Q: The target is an XRE family transcriptional regulator from Eubacteriales: MIELGEKLKALRTENHLRQDQVARLVNVEKSSISMYETGMRQPSYTTLVRLADVFNVTTDYLLGRKNSSPLDLSGLTAAEAEMINQLVASMTDKNRKLEELKR

The starting nanobody, numbered sequentially along its chain, is: QVQLVESGGGLVQAGGSLRLSCAASGSISDRYTKGWYRQAPGKQRELVAAILRRGYTSYADSVKGRFTISRDNAKNTVYLQMNSLKPGDTAVYYCNLFRIVLMKLDDYWGQGTQVTVSS

Folding the sequences together gives this model.
């Protein structure tokens, strides 16, 4: 779909990767990456998983599923994941308190 | 801060074999994409082989069936077994680790090791 292609292009360009570099990493032709990015062709599910691994995002994020995050945290240790959870909670609480004070 | 040191390069006759090693100064994990690149004089650096985070391997067409990438995370080492070498494989070979964390590329390169294949 076009949304998938737009996400792939954004992820690739934000990380300064060329289409041929991504293509080689996931073992497809450079033209296939171009077609994925423009929506002219959809990746196979195995290629989709490999693309998600390259960019460290979930396949749900690439597919535009609800409530998906671009971050793939599955590679963290339990201790690391807990640290991230605590940081998110702290930052969210701080932002909520700041909004309350603007009133 | 990971430092990478390649070894195992050298001069070899066509048809011979070499095994490149890349030792990392810090822990490497399956979270890194691990790769070997090569650069011949006057040419752009090209990907030779890679292992993705989940263990999928990919190879340049010119080396498929001859080269094998592997890793030993316990030793913090990445390997490239190069068989049936051809003069066209002559290049400086570089080890690379990269990962994207919080949408930011985290990228490490070795200094390179020369591989020369004589006819």
């Amino acid at each position: 779909m076009i949304e998938l292609g737009e996400k792939l292009k954004a992820l690739r360009t934000e990380n300064h990767l060329r289409q041929d570099q991504v293509a080689r990493l996931v073992n497809v032709e450079k033209s296939s990456i171009s077609m994925y990015e423009t929506g002219m062709r959809q990746p196979s599910y195995t290629t989709l998983v490999r693309l998600a691994d390259v960019f460290n995002v979930t396949t749900d994020y690439l597919l535009g599923r609800k409530n998906s995050s671009p971050l793939d945290l599955s590679g963290l240790t339990a201790a690391e994941a807990e640290m991230i959870n605590q940081l998110v909670a702290s930052m969210t609480d701080k932002n909520r308190k700041l909004e309350e004070l603007k009133r | 801060q990971v430092q990478l040191v390649e070894s195992g390069g050298g001069l070899v006759q066509a048809g011979g074999s070499l095994r490149l090693s890349c030792a990392a100064s810090g822990s490497i994990s399956d979270r890194y994409t691990k790769g070997w690149y090569r650069q011949a004089p006057g040419k752009q650096r090209e990907l030779v082989a890679a292992i993705l985070r989940r263990g999928y391997t990919s190879y340049a067409d010119s080396v498929k069936g001859r080269f094998t990438i592997s890793r030993d995370n316990a030793k913090n080492t990445v390997y490239l077994q190069m068989n049936s070498l051809k003069p066209g494989d002559t290049a400086v070979y570089y080890c690379n680790l990269f990962r994207i964390v919080l949408m930011k590329l985290d990228d490490y390169w070795g200094q390179g090791t020369q591989v020369t294949v004589s006819s």

A: Every structure and outcome here is computed, and none has been checked by experiment.

Q: The first step is A50K/I100V/L105N. Binder A50 grazes target L25, I100 rests on target N15 and F55, and the backbones of I100 and L105 hydrogen-bond to target N56 and N15, respectively. How does its predicted binding rank against the start?

A: Below it. No reliable pose emerges. Lysine may crowd target L25, or valine may underfill the space beside F55.

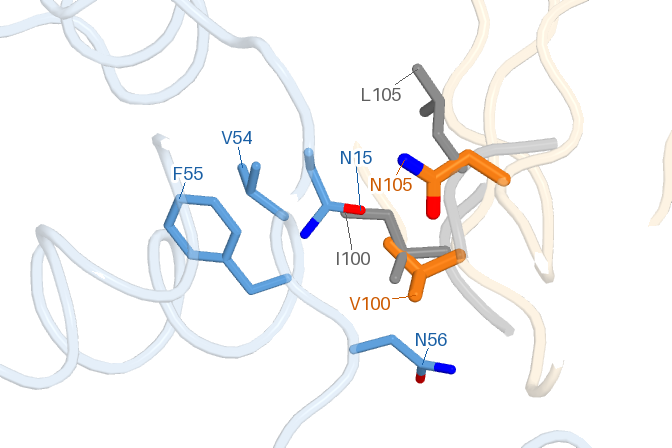
I100V/L105N overlaid on the earlier pose near target N15 and F55, with old side chains gray, new ones orange and target residues blue. These views use one predicted model apiece and draw its polar contacts as dashes; a bond that most other predictions lack is treated as absent in the text.

Q: CDR2's L52 lies against target L25, R50 and V54, while CDR3's V101 brushes target N56. Is L52D/V101G a predicted upgrade?

A: No, a downgrade, with no convincing placement. Aspartate probably suits that largely greasy patch poorly, and glycine could loosen CDR3.

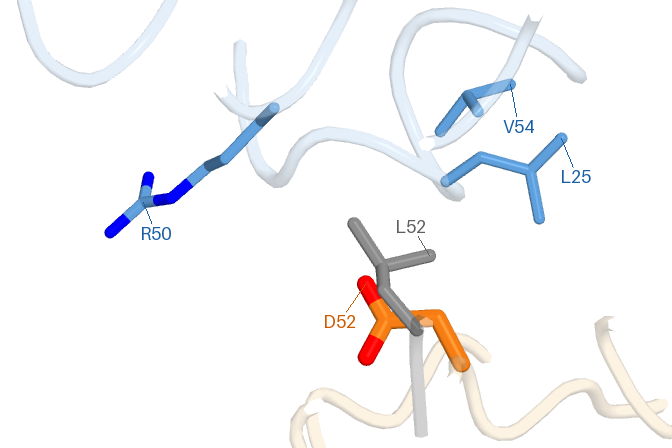
L52D beside target L25, R50 and V54.

Q: Binder R54 forms a salt bridge with target D53, and M103 contacts target L11. Would R54G/M103G make modelled binding worse or better?

A: Better, so it becomes the incumbent, the design to build on. The glycines only skim target D53 and N15, but binder R53 now settles against target D53 and N56. Removing bulk may let the loops seat more comfortably.

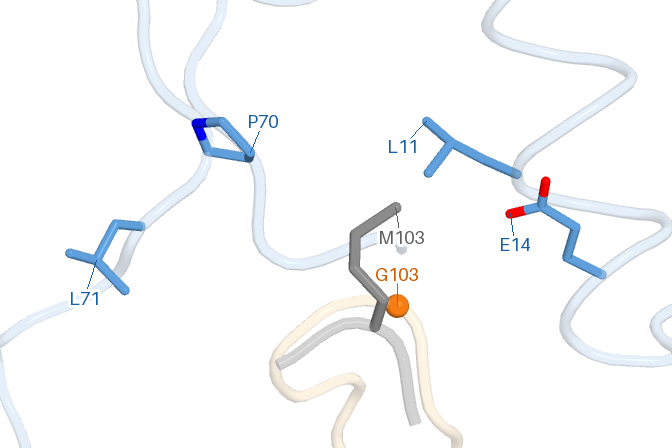
M103G near target L11, E14 and L71.

Q: In CDR2, L52 meets target L25, R50 and V54, and G54 grazes target D53. Y56 lies along target V26, N27 and R50, hydrogen-bonding to N27. Is L52F/G54D/Y56T a predicted upgrade or downgrade?

A: A large downgrade, without a dependable pose. Aspartate may repel target D53, phenylalanine may crowd the site, and threonine lacks tyrosine's broad face.

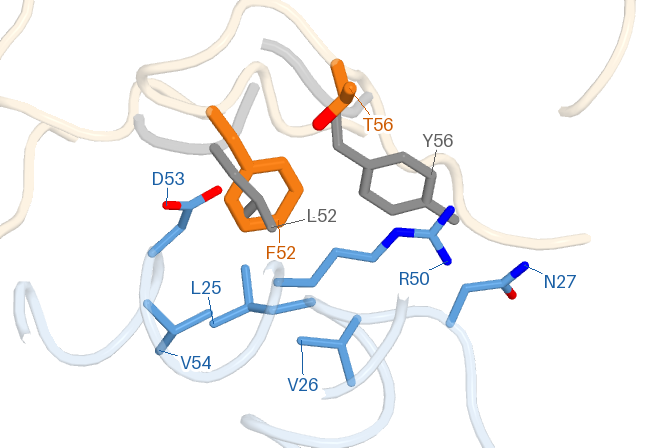
L52F/Y56T overlaid on the earlier pose near target L25, N27 and R50.

Q: Binder S58 hydrogen-bonds to the backbone of target R24, and F98 presses on target L25. If I introduce S58G/F98L, does predicted binding go down?

A: Yes, sharply, and the placement becomes uncertain. Losing both a hydroxyl and an aromatic ring plausibly undermines the hold on this target helix.

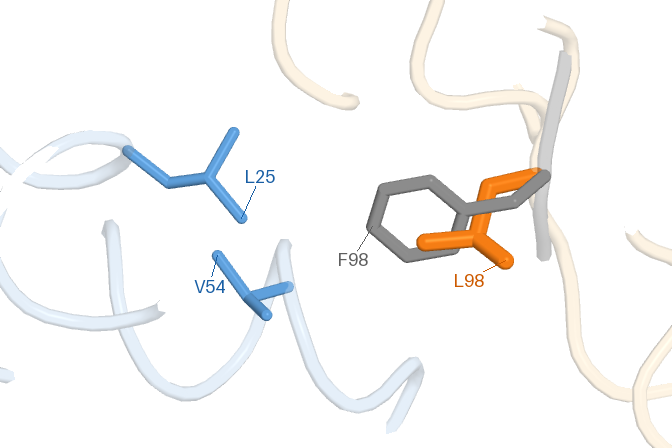
F98L overlaid on the earlier pose near target L25 and V54.

Q: Binder R53 pairs with target D53 and hydrogen-bonds to target N56, while S58 bonds to target R24's backbone. Where does R53K/S58E rank in predicted binding?

A: Far below the incumbent, with no trustworthy pose. Lysine keeps the charge but lacks arginine's spread of hydrogen-bond donors, and glutamate may be too long to replace serine.

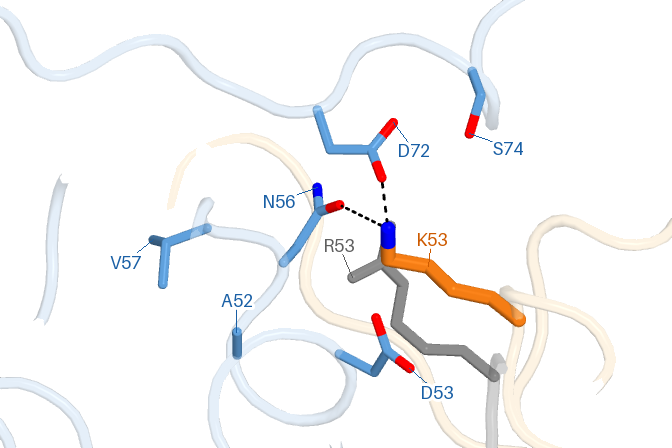
R53K near target D53, N56 and D72.

Q: Binder G54 just reaches target D53, and Y56 covers target V26, N27 and R50. Is G54P/Y56W an upgrade in the predictions?

A: No, a steep downgrade that leaves the pose unresolved. Proline may distort the CDR2 turn, or tryptophan may not fit where tyrosine does.

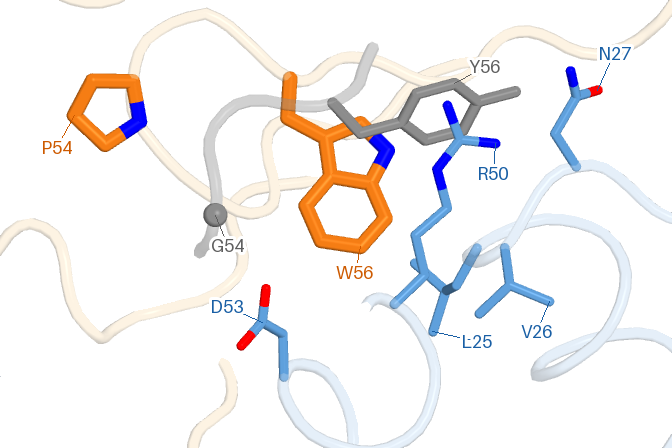
G54P/Y56W near target N27, R50 and D53.

Q: In CDR3, L102 brushes target L71, K104 brushes target N15, and L105's backbone hydrogen-bonds to N15. Would L102Q/K104R/L105R make expected binding worse or better?

A: Better, and all three carry forward. Q102 has no lasting contact, R104 still skims target N15, and R105 hydrogen-bonds to target H16's backbone. That bond may help, since arginine reaches carbonyls well, but no mutation is isolated.

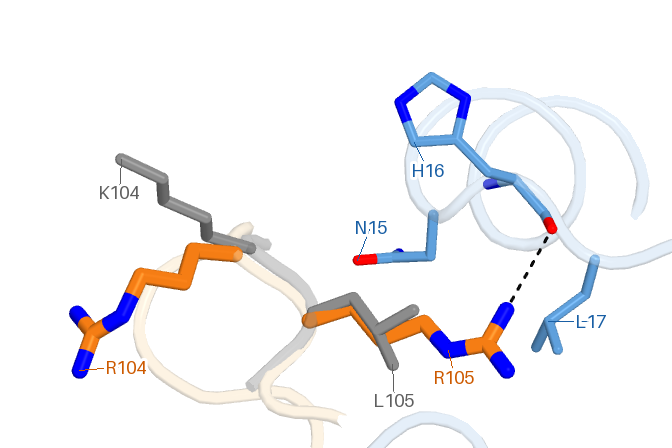
K104R/L105R beside target N15, H16 and L17.

Q: Neither CDR1's R31 nor CDR2's Y59 keeps a steady target contact in the incumbent. Is R31Q/Y59K a predicted upgrade or downgrade?

A: An upgrade, and the new incumbent. Q31 grazes target D72 and G75, and K59 grazes target N27. Binder S58 gains contact with target L25, while Y56 loses its bond to target N27. These small shifts don't clearly explain the gain.

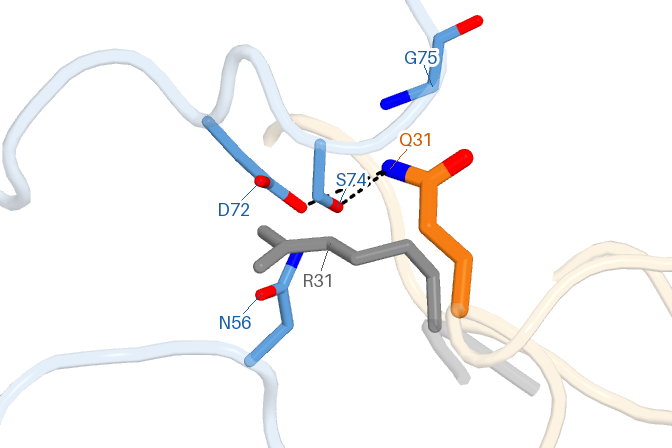
R31Q near target D72, S74 and G75.

Q: Binder R53 now touches target D53, hydrogen-bonds to N56 and salt-bridges to D72. Binder F98 sits on target L25. With R53H/F98V, does predicted binding fall?

A: Yes, steeply, and no firm pose remains. Histidine is shorter than arginine and mostly neutral, and valine probably covers less of target L25.

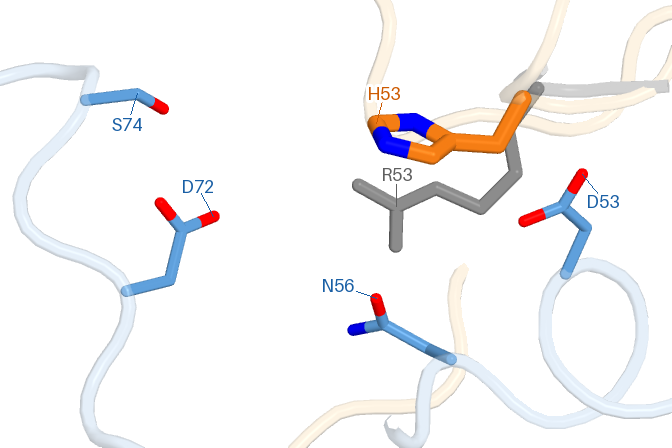
R53H near target D53, N56 and D72.

Q: Binder L52 nestles against target L25, R50 and V54, with binder G54 at the edge of target D53. How does L52R/G54Y rank in modelled binding?

A: Far below the incumbent, with no clear placement. The new arginine may repel target R50, and tyrosine could overfill the turn.

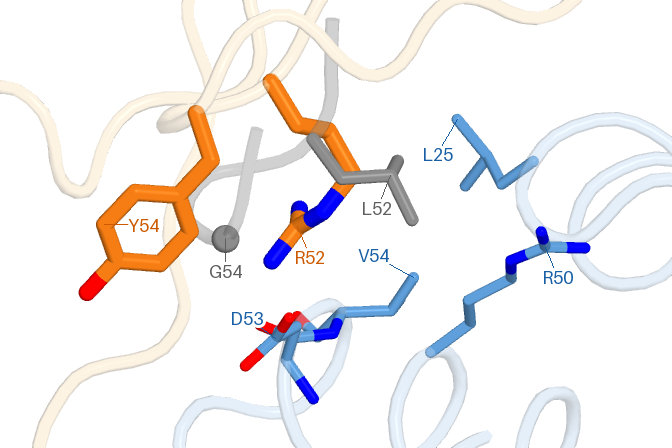
L52R/G54Y near target R50, D53 and V54.

Q: Binder R53 engages target D53, N56 and D72, S58 meets target R24 and L25, and I100 lies on target N15 and F55. Is R53Y/S58R/I100V a predicted upgrade?

A: No, a large downgrade, lacking a credible pose. Tyrosine cannot form a salt bridge, and arginine brings bulk and like charge toward target R24. Either could contribute, as could the smaller valine.

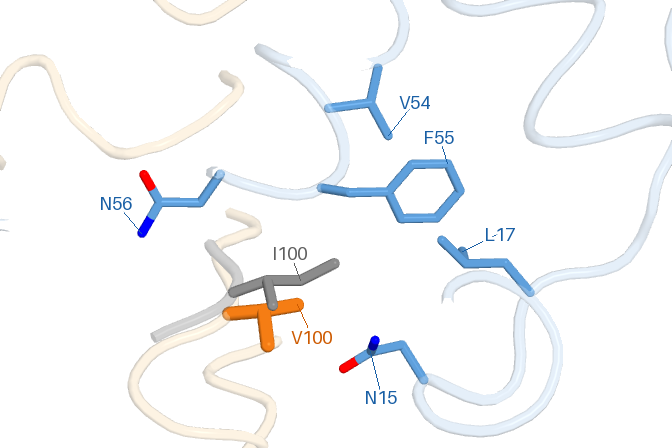
I100V overlaid on the earlier pose near target N15 and F55.

Q: In CDR1, I28 and S29 have no steady target contacts, and T33 brushes target L25. Would I28G/S29F/T33V make predicted binding worse or better?

A: Better, making this the incumbent. G28 and F29 still have no lasting contact, and V33 skims target L25 and D53. Binder L52 gains contact with target D53, and R53 adds backbone-mediated hydrogen bonds to it. Meanwhile, binder L47 and L52 leave target L25, and R53 loses its bond to target N56. The benefit may be indirect, with CDR1 repositioning CDR2.

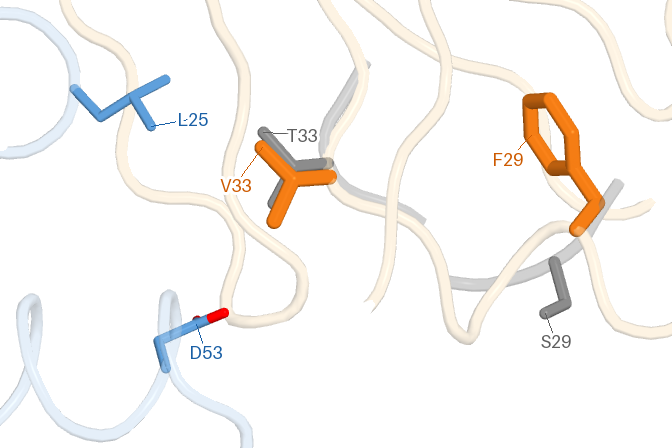
S29F/T33V with target L25 and D53.

Q: Binder A50 grazes target L25, G54's backbone bonds to target D53, and I100 contacts target N15, F55 and N56. Is A50P/G54N/I100T a predicted upgrade or downgrade?

A: A downgrade. P50 presses on target L25, N54 keeps the backbone bond, and T100 adds a bond to target F55's backbone. However, binder S58 loses its bonds to the backbone of target R24 and L25. Proline may disturb the strand beside it, outweighing the new contacts.

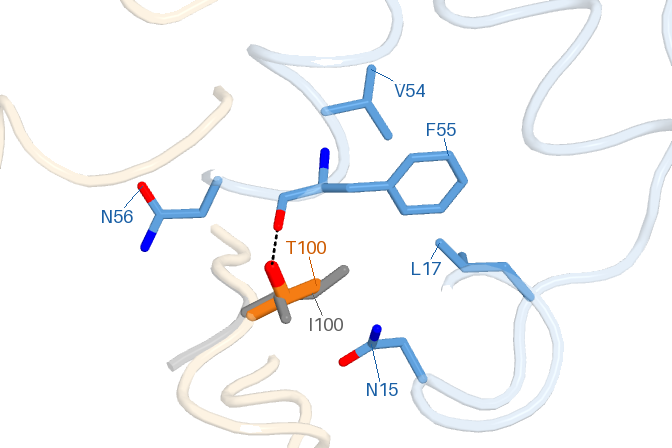
I100T near target N15, F55 and N56.

Q: Binder Y56 rests on target V26 and R50, and G103 skims target E14 and N15. Binder R105 bonds to target H16's backbone and lies against L17. Does Y56N/G103Q/R105L lower predicted binding?

A: Yes, greatly. Binder N56 retains only target R50, and L105 merely brushes target N15. Q103 gains a hydrogen bond to target E14, which apparently cannot offset the lost ring and arginine.

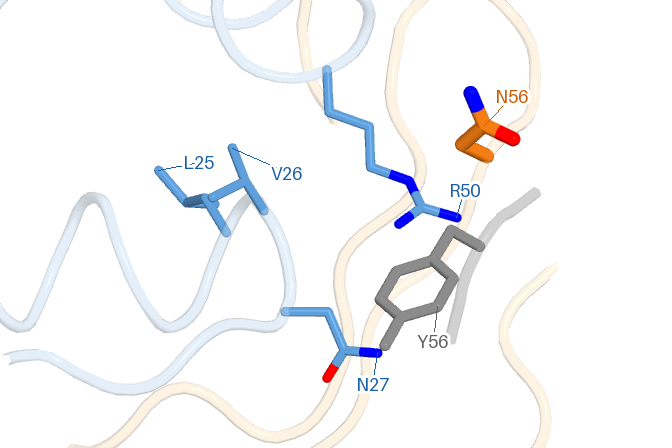
Y56N near target V26, N27 and R50.

Q: In CDR3, F98 covers target L25, I100 meets target N15 and F55, and R105 holds target H16 and L17. Where does F98D/I100V/R105E rank in expected binding?

A: Far below the incumbent, with no reliable pose. Aspartate would put charge against a leucine, and glutamate cannot donate a hydrogen bond to a backbone carbonyl. Both are plausible costs.

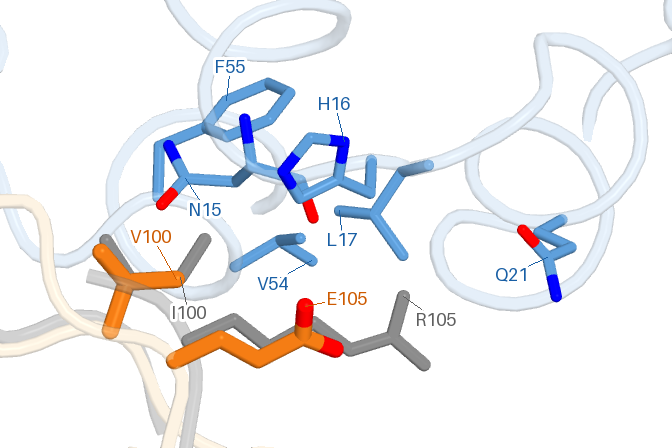
I100V/R105E overlaid on the earlier pose near target H16, L17 and F55.

Q: Binder R53 holds target D53 by a salt bridge and hydrogen bonds, G54's backbone also bonds to it, and F98 touches target L25. Is R53L/G54P/F98L a modelled upgrade?

A: No, a severe downgrade, with the placement in doubt. Leucine has no charge and proline no backbone NH, so the hold on target D53 probably suffers. The missing ring may add to that.

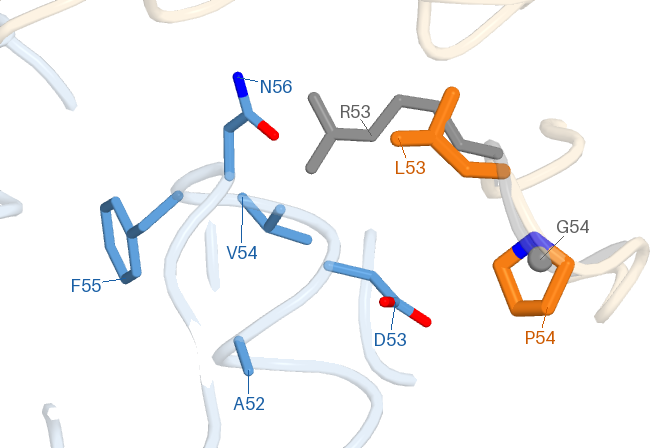
R53L/G54P near target D53 and N56.

Q: Binder R53 grips target D53 and touches N56, while I100 lies against target N15 and F55. Would R53Y/I100M make predicted binding worse or better?

A: Much worse. Y53 touches target D53 without the salt bridge or hydrogen bonds. M100 keeps target N15 and its backbone bond to N56, but loses F55. Both losses likely matter.

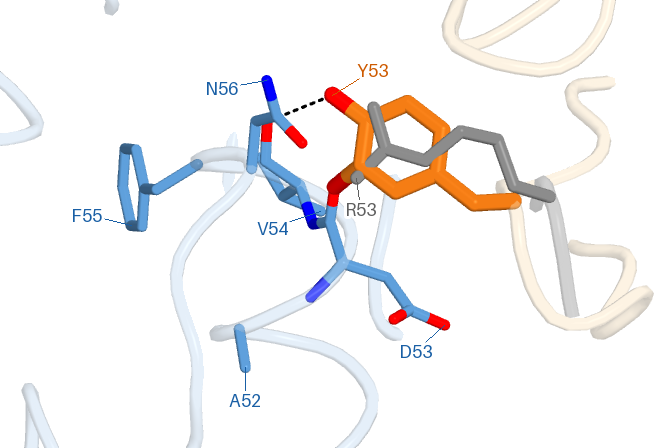
R53Y near target D53 and N56.

Q: Binder L52 contacts target R50, D53 and V54, R53 pairs with target D53, and Y56 covers target V26 and R50. Is L52Y/R53N/Y56V a predicted upgrade or downgrade?

A: A large downgrade, and the pose shifts. Y52 bonds to target L25's backbone but leaves V54, N53 forms no salt bridge, and V56 only skims target V49 and R50. Binder G54 and S58 lose their bonds to target D53 and R24. CDR2 seems to lose its fit despite new framework contacts.

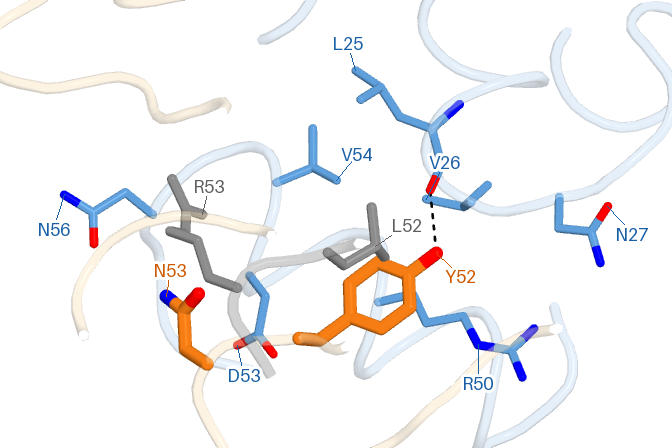
L52Y/R53N near target L25, R50 and D53.

Q: Which design comes out best?

A: The incumbent after I28G/S29F/T33V, which also carries R54G/M103G, L102Q/K104R/L105R and R31Q/Y59K. Its predicted binding is far better than the start's, with moderate confidence in the interface: QVQLVESGGGLVQAGGSLRLSCAASGSGFDQYVKGWYRQAPGKQRELVAAILRGGYTSKADSVKGRFTISRDNAKNTVYLQMNSLKPGDTAVYYCNLFRIVQGRRDDYWGQGTQVTVSS

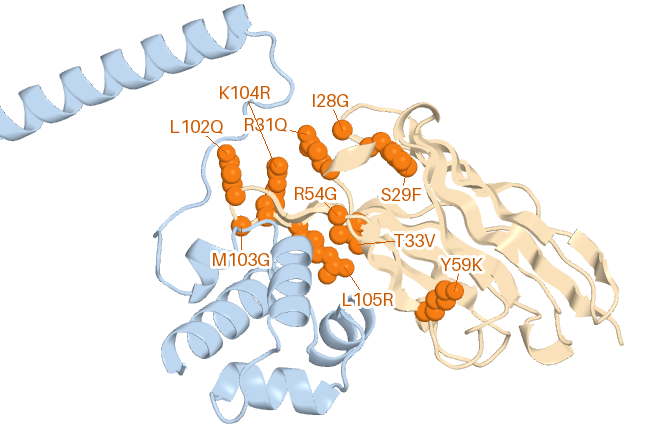
The final complex, with the target pale blue, the binder pale orange and side chains that differ from the start as orange spheres.

Q: What does this target want from a binder?

A: In CDR2, the predictions favor leucine at 52 against target R50, D53 and V54, then arginine at 53 and glycine at 54 to hold target D53. They favor tyrosine at 56 over target V26 and R50, and a small hydroxyl, serine, at 58 for the backbone of target R24 and L25. Framework L47 also rests on target R24.

In CDR3, they favor aromatic F98 on target L25, branched, nonpolar I100 against target N15 and F55, and R105 reaching target H16 and L17.

They disfavor charge or extra bulk at binder 52 and 58, proline or larger residues at 54, and replacing R53, Y56, F98 or I100, even conservatively. Since every step combines mutations, each single-position preference remains an inference.